Designing a minibinder against a YecA family protein

The surface this binder covers is one face of a target helix, where small and hydrophobic side chains lie between acidic ones. A loop carrying arginine, histidine and proline borders it, as do strands and an acidic loop. The target is a YecA family protein from Actinomycetota, and the binder is a 64-residue miniprotein. Nothing here is measured in a lab: structures and effects alike are computed predictions.

Target sequence: MPEQTSTEQSDALVAALIELEHHVGAGGWDQPARLFALVLSDELIAAEPELAAHLGIRGSADGHPPGALTAIEQENFRNAGVEEGAEPLPEEADLPAVLGRIAWPESVHGCALALERTFLPAGHEGQLPDDPEQAARFVAEHPQREELRLVVGVLRDGTQHAVARLVSQPDELLGGAELAPGVAEVLAATLS

Starting binder: MSKVLLDFLKRRFGDLIEEMEEYRDENGRLEADIWWKSDEAFEKALAYFYDEDIRELLRRMRKR

Co-folded model of the target and the binder:
Amino acid sequence: MPEQTSTEQSDALVAALIELEHHVGAGGWDQPARLFALVLSDELIAAEPELAAHLGIRGSADGHPPGALTAIEQENFRNAGVEEGAEPLPEEADLPAVLGRIAWPESVHGCALALERTFLPAGHEGQLPDDPEQAARFVAEHPQREELRLVVGVLRDGTQHAVARLVSQPDELLGGAELAPGVAEVLAATLS
Amino acid sequence: MSKVLLDFLKRRFGDLIEEMEEYRDENGRLEADIWWKSDEAFEKALAYFYDEDIRELLRRMRKR
Repeated sequence: MPEQTSTEQSDALVAALIELEHHVGAGGWDQPARLFALVLSDELIAAEPELAAHLGIRGSADGHPPGALTAIEQENFRNAGVEEGAEPLPEEADLPAVLGRIAWPESVHGCALALERTFLPAGHEGQLPDDPEQAARFVAEHPQREELRLVVGVLRDGTQHAVARLVSQPDELLGGAELAPGVAEVLAATLS
Repeated sequence: MSKVLLDFLKRRFGDLIEEMEEYRDENGRLEADIWWKSDEAFEKALAYFYDEDIRELLRRMRKR
């Protein structure tokens, strides 16, 4: 197998998240959270060549760099890991509880989560009530609230990155490894 | 146009780019013009992306 450096894995993750955010963005706003497995494209092609061909996945033999990642959506992840006869999680279950049930096969190199968040810009945080429910309602009703799409990805080696698009600035995409450390921590736990 | 994409191109393919000029168009959107060192350099960068809209964006930014 070709050796990869942490810089090459970081580059592969950033490129995958840029493309993933673009893909999710085609569906517009007001989407639920969406979970994706990140797999090495060359490994997907080797293991499932007919599926890869059907999906148009290209690998290093087609000029893509080694270590390129393919995102595969987990459309029913809220029910993942629910054994027959077990109580399903409520539809309103919080995301950490749902993600706590996720177990990835070793062939999955990482994972990514796309979700939408509402927040207050700097300078308005001092107005927040201390009570979490009141704070959430205060933000939701605030005329200065911002809304964004966040796509967070982590790899098994600890590499992480996030990209974000503000509803108010739809032509720009922001990025950084430190954009969503809490979400990245939850995702990294699913890979353990 | 995406600042993350432009920063990625500079970081990953900076040695293959002769020049990049970033600017804001008349609507305030971030844009860029990129001179690649060769056709081969551009094709290596293009091969990094699967998404056809992103690939077309790269073609549109190319100045050669």

Every mutation is in the binder. Each mutant is built on, and compared with, the template, meaning the best design so far.

Q: In the binder's first helix, F8 rests on target D11, V14 and A15. In a binder loop, F49 touches target E19, while Y50 hydrogen-bonds to target E19 and R58 and lies against H64. Briefly, what is the expected effect of F8D/F49L/Y50L on binding?

A: It is expected to diminish binding greatly, and no reliable bound arrangement emerges. Aspartate beside acidic target D11 is a plausible culprit, but the three mutations cannot be separated.

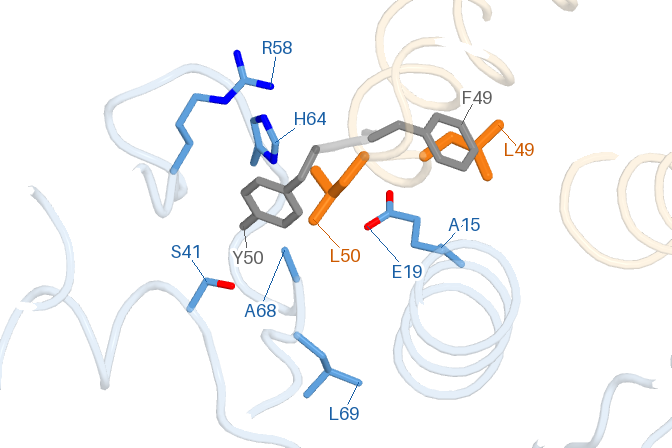
Y50L and F49L near target E19, R58 and H64, with old side chains gray, new ones orange and target residues blue. Only one of the repeated predictions is pictured each time, with dashes for its possible hydrogen bonds; the text counts only contacts that most of the models share.

Q: In the first helix, L5 grazes target I18 and R11 forms a salt bridge with target D11. Loop residue F49 meets target E19. Is L5M/R11V/F49Y an upgrade?

A: No, a predicted downgrade, with the binder's placement uncertain. Valine cannot keep the salt bridge, though either accompanying mutation could also be responsible.

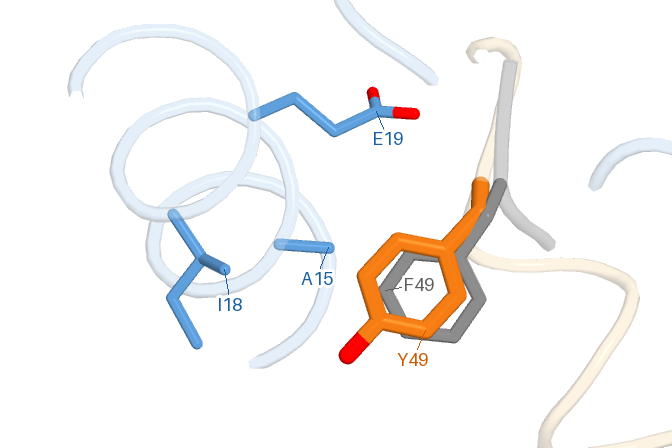
F49Y beside target A15, I18 and E19.

Q: At the binder's tip, M1 makes a backbone hydrogen bond with target D171. F8 covers target D11, V14 and A15, and Y50 spans target E19, R58 and H64. Does M1H/F8R/Y50L weaken or strengthen the grip?

A: It weakens the predicted grip severely, leaving no trustworthy contacts to inspect. A charged side chain may be poorly suited to the hydrophobic patch under position 8, but its effect is not isolated.

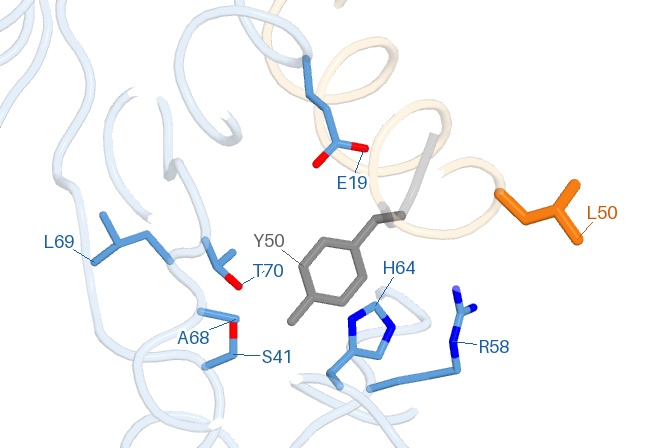
Y50L, laid onto the template's pose, near target E19, R58 and H64.

Q: Near the binder's tip, S2 brushes target D171 and L173. R11 pairs with target D11, and the Y50 backbone bonds to target E19. Does S2A/R11E/Y50P leave binding unchanged?

A: No, computed binding goes down sharply, and the complex is poorly defined. Glutamate could repel target D11, while proline removes a backbone hydrogen-bond donor and constrains the loop. Either might contribute.

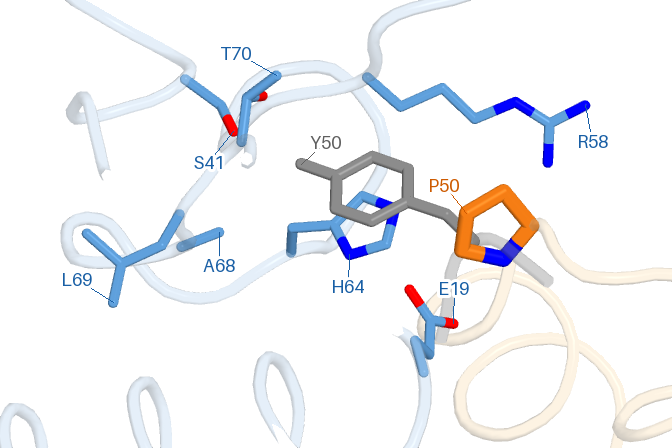
Y50P beside target E19, R58 and H64.

Q: Y50 lies against target E19, R58 and H64, hydrogen-bonding to the first two. Y50Q alone would impair recognition of the target. True?

A: Not true; predicted recognition stays about steady, and the template keeps tyrosine. Glutamine preserves the bonds to target E19 and R58, adds one to H64 and touches I57. A polar side chain that reaches this target loop can apparently stand in for the ring.

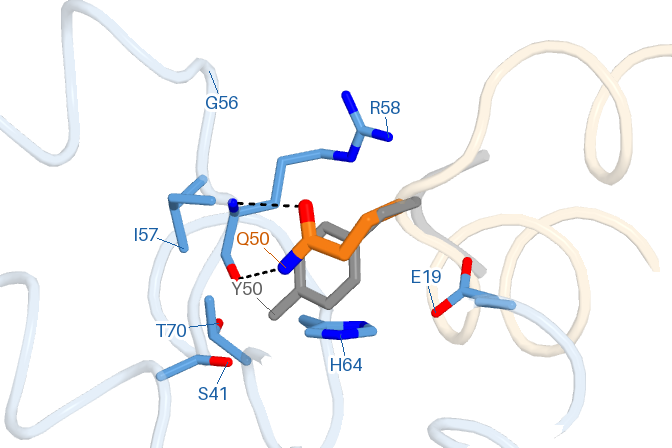
Y50Q among target E19, I57, R58 and H64.

Q: V4, in the first helix, nestles against target I18, L173 and L174. A47, in the second, bonds through its backbone to target H64. I54, in the third, contacts target I18, E19 and H22. How would you summarise the binding consequence of V4L/A47H/I54R?

A: Greatly reduced binding is predicted, with no dependable docking. All three side chains grow, and one puts a charge near hydrophobic target I18, so crowding or charge burial may be involved.

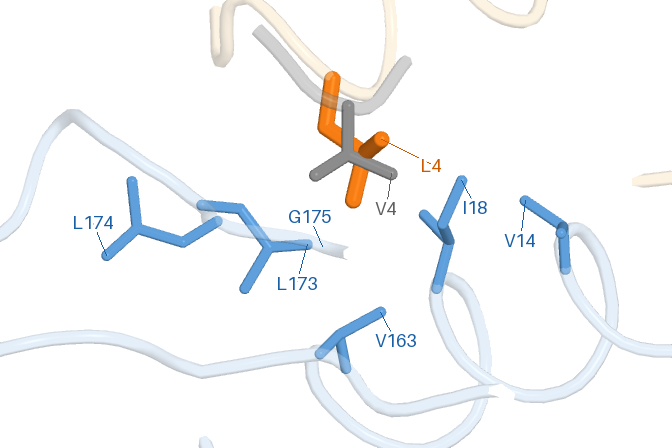
V4L near target V14, I18, L173 and L174.

Q: F8 sits on target D11, V14 and A15, whereas L57, in the third helix, has no lasting target contact. What effect should we expect from F8L/L57E?

A: It is expected to enhance binding, and both mutations enter the template. L8 touches the same residues, and E57 likewise makes no steady contact. Leucine may fit more comfortably, or glutamate may suit the binder's surface, but the contacts do not explain the gain.

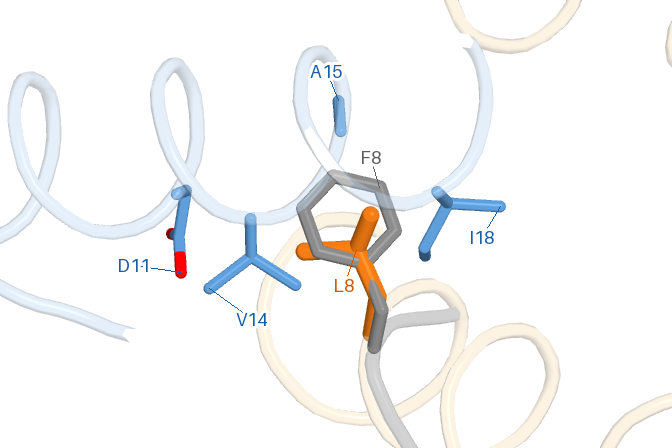
F8L against target D11, V14, A15 and I18.

Q: In this template, Y50 hydrogen-bonds to target E19, S41 and R58 and leans on R58, H64 and A68. Is Y50A an upgrade?

A: No, it is modelled as a downgrade. Alanine retains the backbone bond to target E19 and some contact with R58, but loses the rest. Since glutamine is tolerated, the likely cost is the loss of reach and side-chain hydrogen bonding.

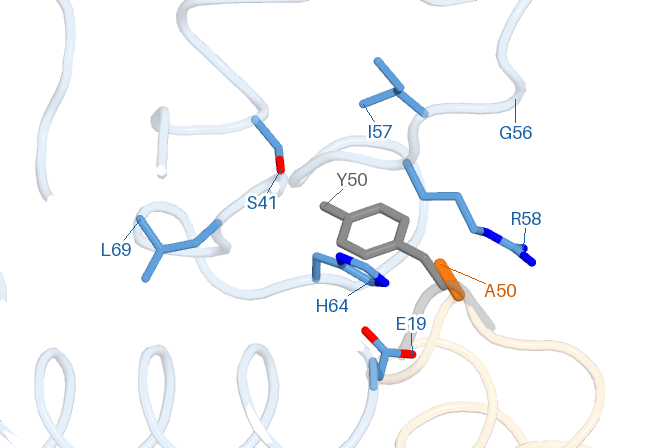
Y50A near target E19, S41, R58 and H64.

Q: In the second helix, the A47 backbone bonds to target H64. Its neighbour Y48 touches target D11, A15 and P65 and bonds to the backbone of target A12. Would you say A47Y/Y48R loosens or tightens the grip?

A: It loosens the modelled grip drastically, and the binder finds no convincing position. Extra bulk at 47 or the loss of aromatic packing at 48 could unseat this helix.

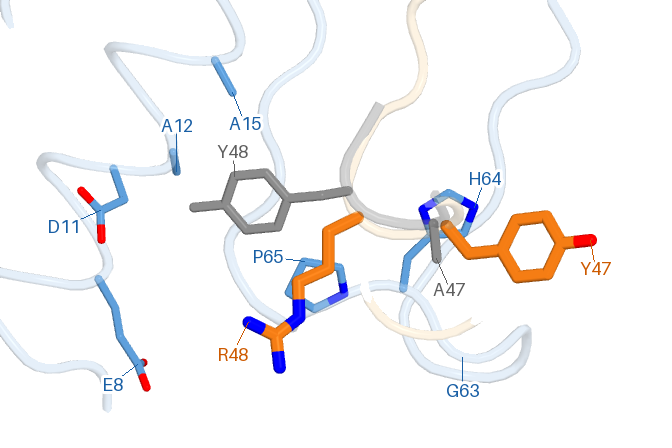
A47Y and Y48R, laid onto the template's pose, near target D11, A15, H64 and P65.

Q: Binder loop residue D51 touches target E19, bonds to it through the backbone, and also hydrogen-bonds to target H22. Does D51Y leave binding unchanged?

A: No, predicted binding goes down. Tyrosine lies against target E19 and H23 but makes neither hydrogen bond. The new packing probably fails to repay the loss of those anchors.

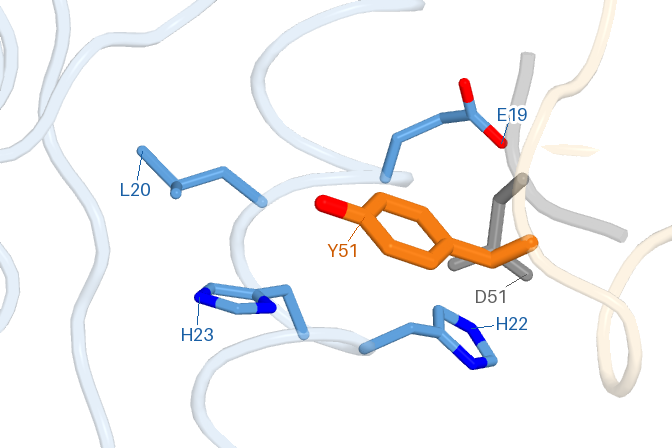
D51Y beside target E19, H22 and H23.

Q: Take D51 again, with its bonds to target E19 and H22. D51H would impair recognition. True?

A: Not true; recognition is predicted to improve, and H51 joins the template. Histidine keeps the backbone bond to target E19, adds a side-chain bond to it, and rests against target H22 and H23. Tyrosine also removes the negative charge near E19, so histidine's advantage probably lies in combining ring packing with hydrogen bonding.

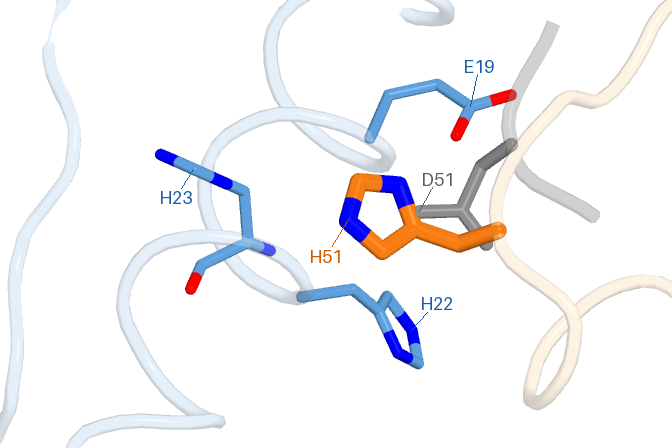
D51H beside target E19, H22 and H23.

Q: R29, on the binder's second strand, forms a salt bridge with target D171, while H51 engages target E19, H22 and H23. In a phrase, what does R29Y/H51T do to binding?

A: Much reduced binding, by prediction. Y29 touches target D171 without pairing charges. T51 keeps the bonds to target E19 and contact with H22, but misses H23. Either loss could matter.

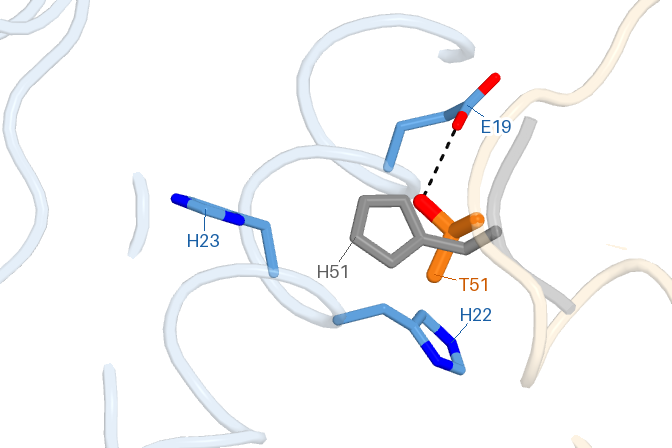
H51T near target E19, H22 and H23.

Q: V4 contacts target I18, L173, L174 and G175. R55, in the third helix, sits near the like charge of target R58, and binder loop residue R62 has no stable target contact. In short, what is expected of V4I/R55K/R62Y?

A: It is expected to enhance binding, and all three mutations pass into the template. I4 meets target V14, I18 and G175, K55 remains near target R58, and Y62 gains no regular partner. Better hydrophobic filling by isoleucine is plausible, although no mutant isolates it.

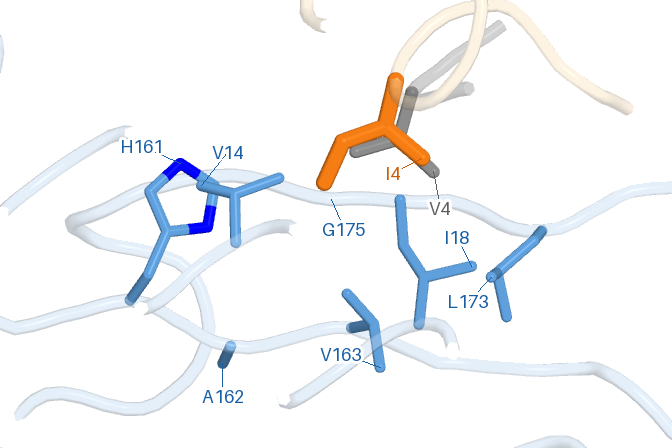
V4I among target V14, I18, L173 and G175.

Q: Y50 now lies against target E19 and R58 and hydrogen-bonds to both. Is Y50R an upgrade?

A: No, a computed downgrade. Arginine keeps the backbone bond to target E19 and finds target T70, but leaves R58. Binder A47 and F49 also lose their backbone bonds to target R58. Repulsion between the two arginines may be disturbing this edge of the interface.

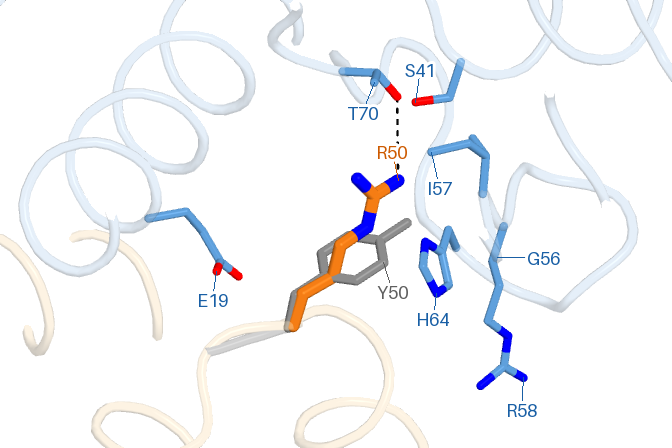
Y50R near target E19, R58 and T70.

Q: R12, in the first helix, bonds to the backbone of target E8 and touches target D11 and P65. Y50 holds target E19 and R58, and H51 holds target E19 and H22. Does R12W/Y50Q/H51W weaken or strengthen the grip?

A: It weakens the predicted grip greatly, leaving the bound geometry unresolved. Y50Q is tolerated in an earlier template, so suspicion falls on the bulky tryptophans, without singling out either.

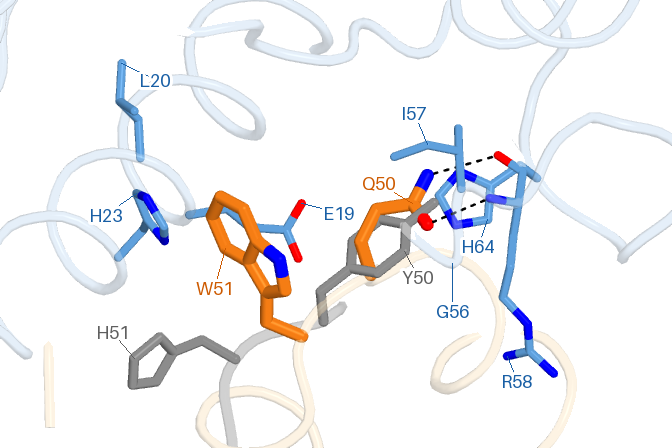
Y50Q and H51W near target E19, H23, R58 and H64.

Q: I4 sits against target V14, I18 and G175. Does I4T leave binding as it is?

A: No, modelled binding goes down. Threonine still touches target I18 and G175 but no longer reaches V14. It branches like isoleucine, yet is shorter and carries a hydroxyl, which probably suits this greasy patch less well.

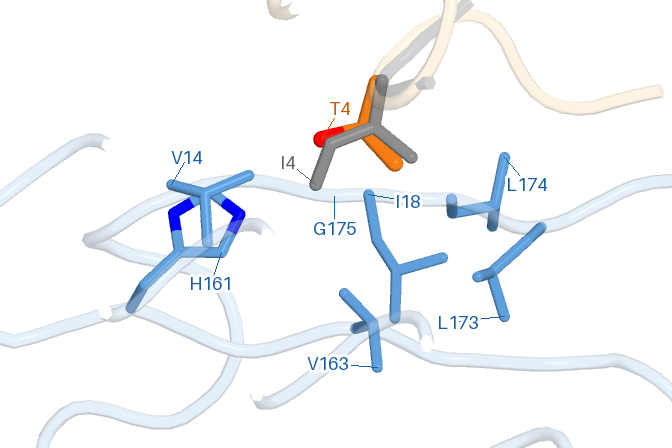
I4T among target V14, I18 and G175.

Q: R12 reaches target E8, D11 and P65, and R29 pairs with target D171. R12G/R29Q would impair recognition. True?

A: True, predicted recognition is badly impaired. G12 only skims target D11, and Q29 scarcely meets target D171. Removing positive charges from two acidic regions is a likely cause, and glycine may also loosen the helix. Each mutation's share is unknown.

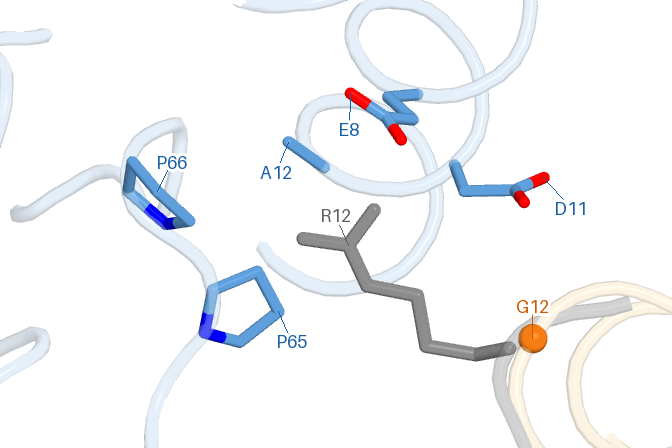
R12G near target E8, D11 and P65.

Q: R11 leans on target D11 and forms a salt bridge with it. How would you sum up the binding consequence of R11N?

A: Essentially unaltered binding is predicted, and the template keeps arginine. Asparagine still touches target D11 and hydrogen-bonds to it, suggesting that a neutral polar partner can serve here.

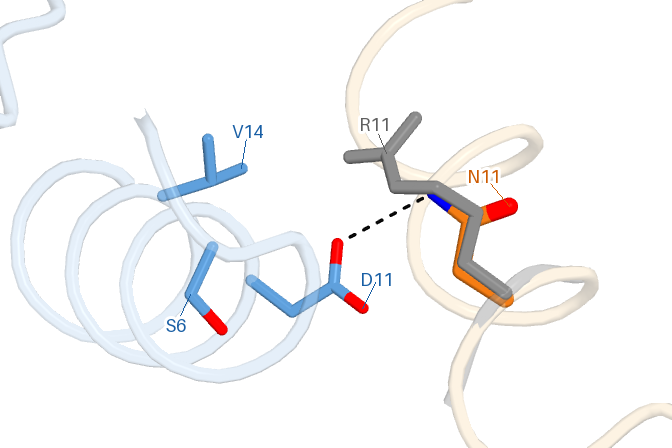
R11N beside target S6, D11 and V14.

The best design overall carries V4I/F8L/D51H/R55K/L57E/R62Y. It is predicted to bind far better than the starting binder, with a confidently modelled interface.

Final binder: MSKILLDLLKRRFGDLIEEMEEYRDENGRLEADIWWKSDEAFEKALAYFYHEDIKEELRRMYKR

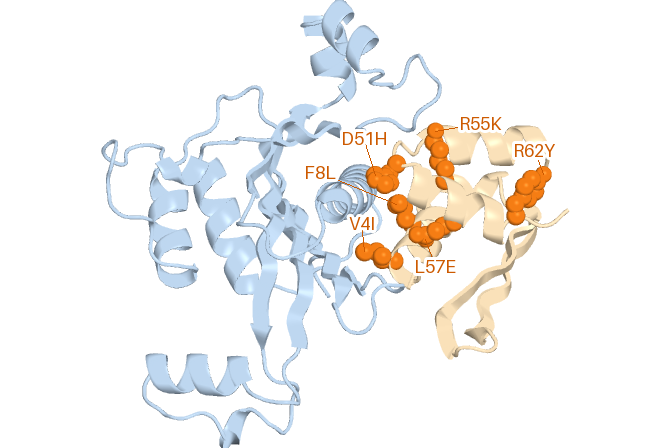
The whole final complex, with the target pale blue, the binder pale orange and side chains that differ from the start as orange spheres.

What does this target want from a binder? Along target V14, A15 and I18, the predictions favor hydrophobic side chains: isoleucine at binder position 4 and leucine at 8, both introduced alongside other mutations, supported by binder L5, Y48 and I54. Around target E19, H22 and R58, they favor a binder loop that keeps its backbone hydrogen bonds, with tyrosine or glutamine at 50 and histidine at 51.

At the acidic edges, the favored designs retain binder R12 near target D11 and binder R29 against target D171, though that evidence comes from combined mutations. Binder R24 pairs with target E172 but is untested, and position 11 accepts arginine or asparagine.

The predictions argue directly against threonine at binder position 4, alanine or arginine at 50, and tyrosine at 51. More tentatively, they discourage charges at 8, 48 and 54, extra bulk at 47, proline at 50, and an acidic side chain facing target D11.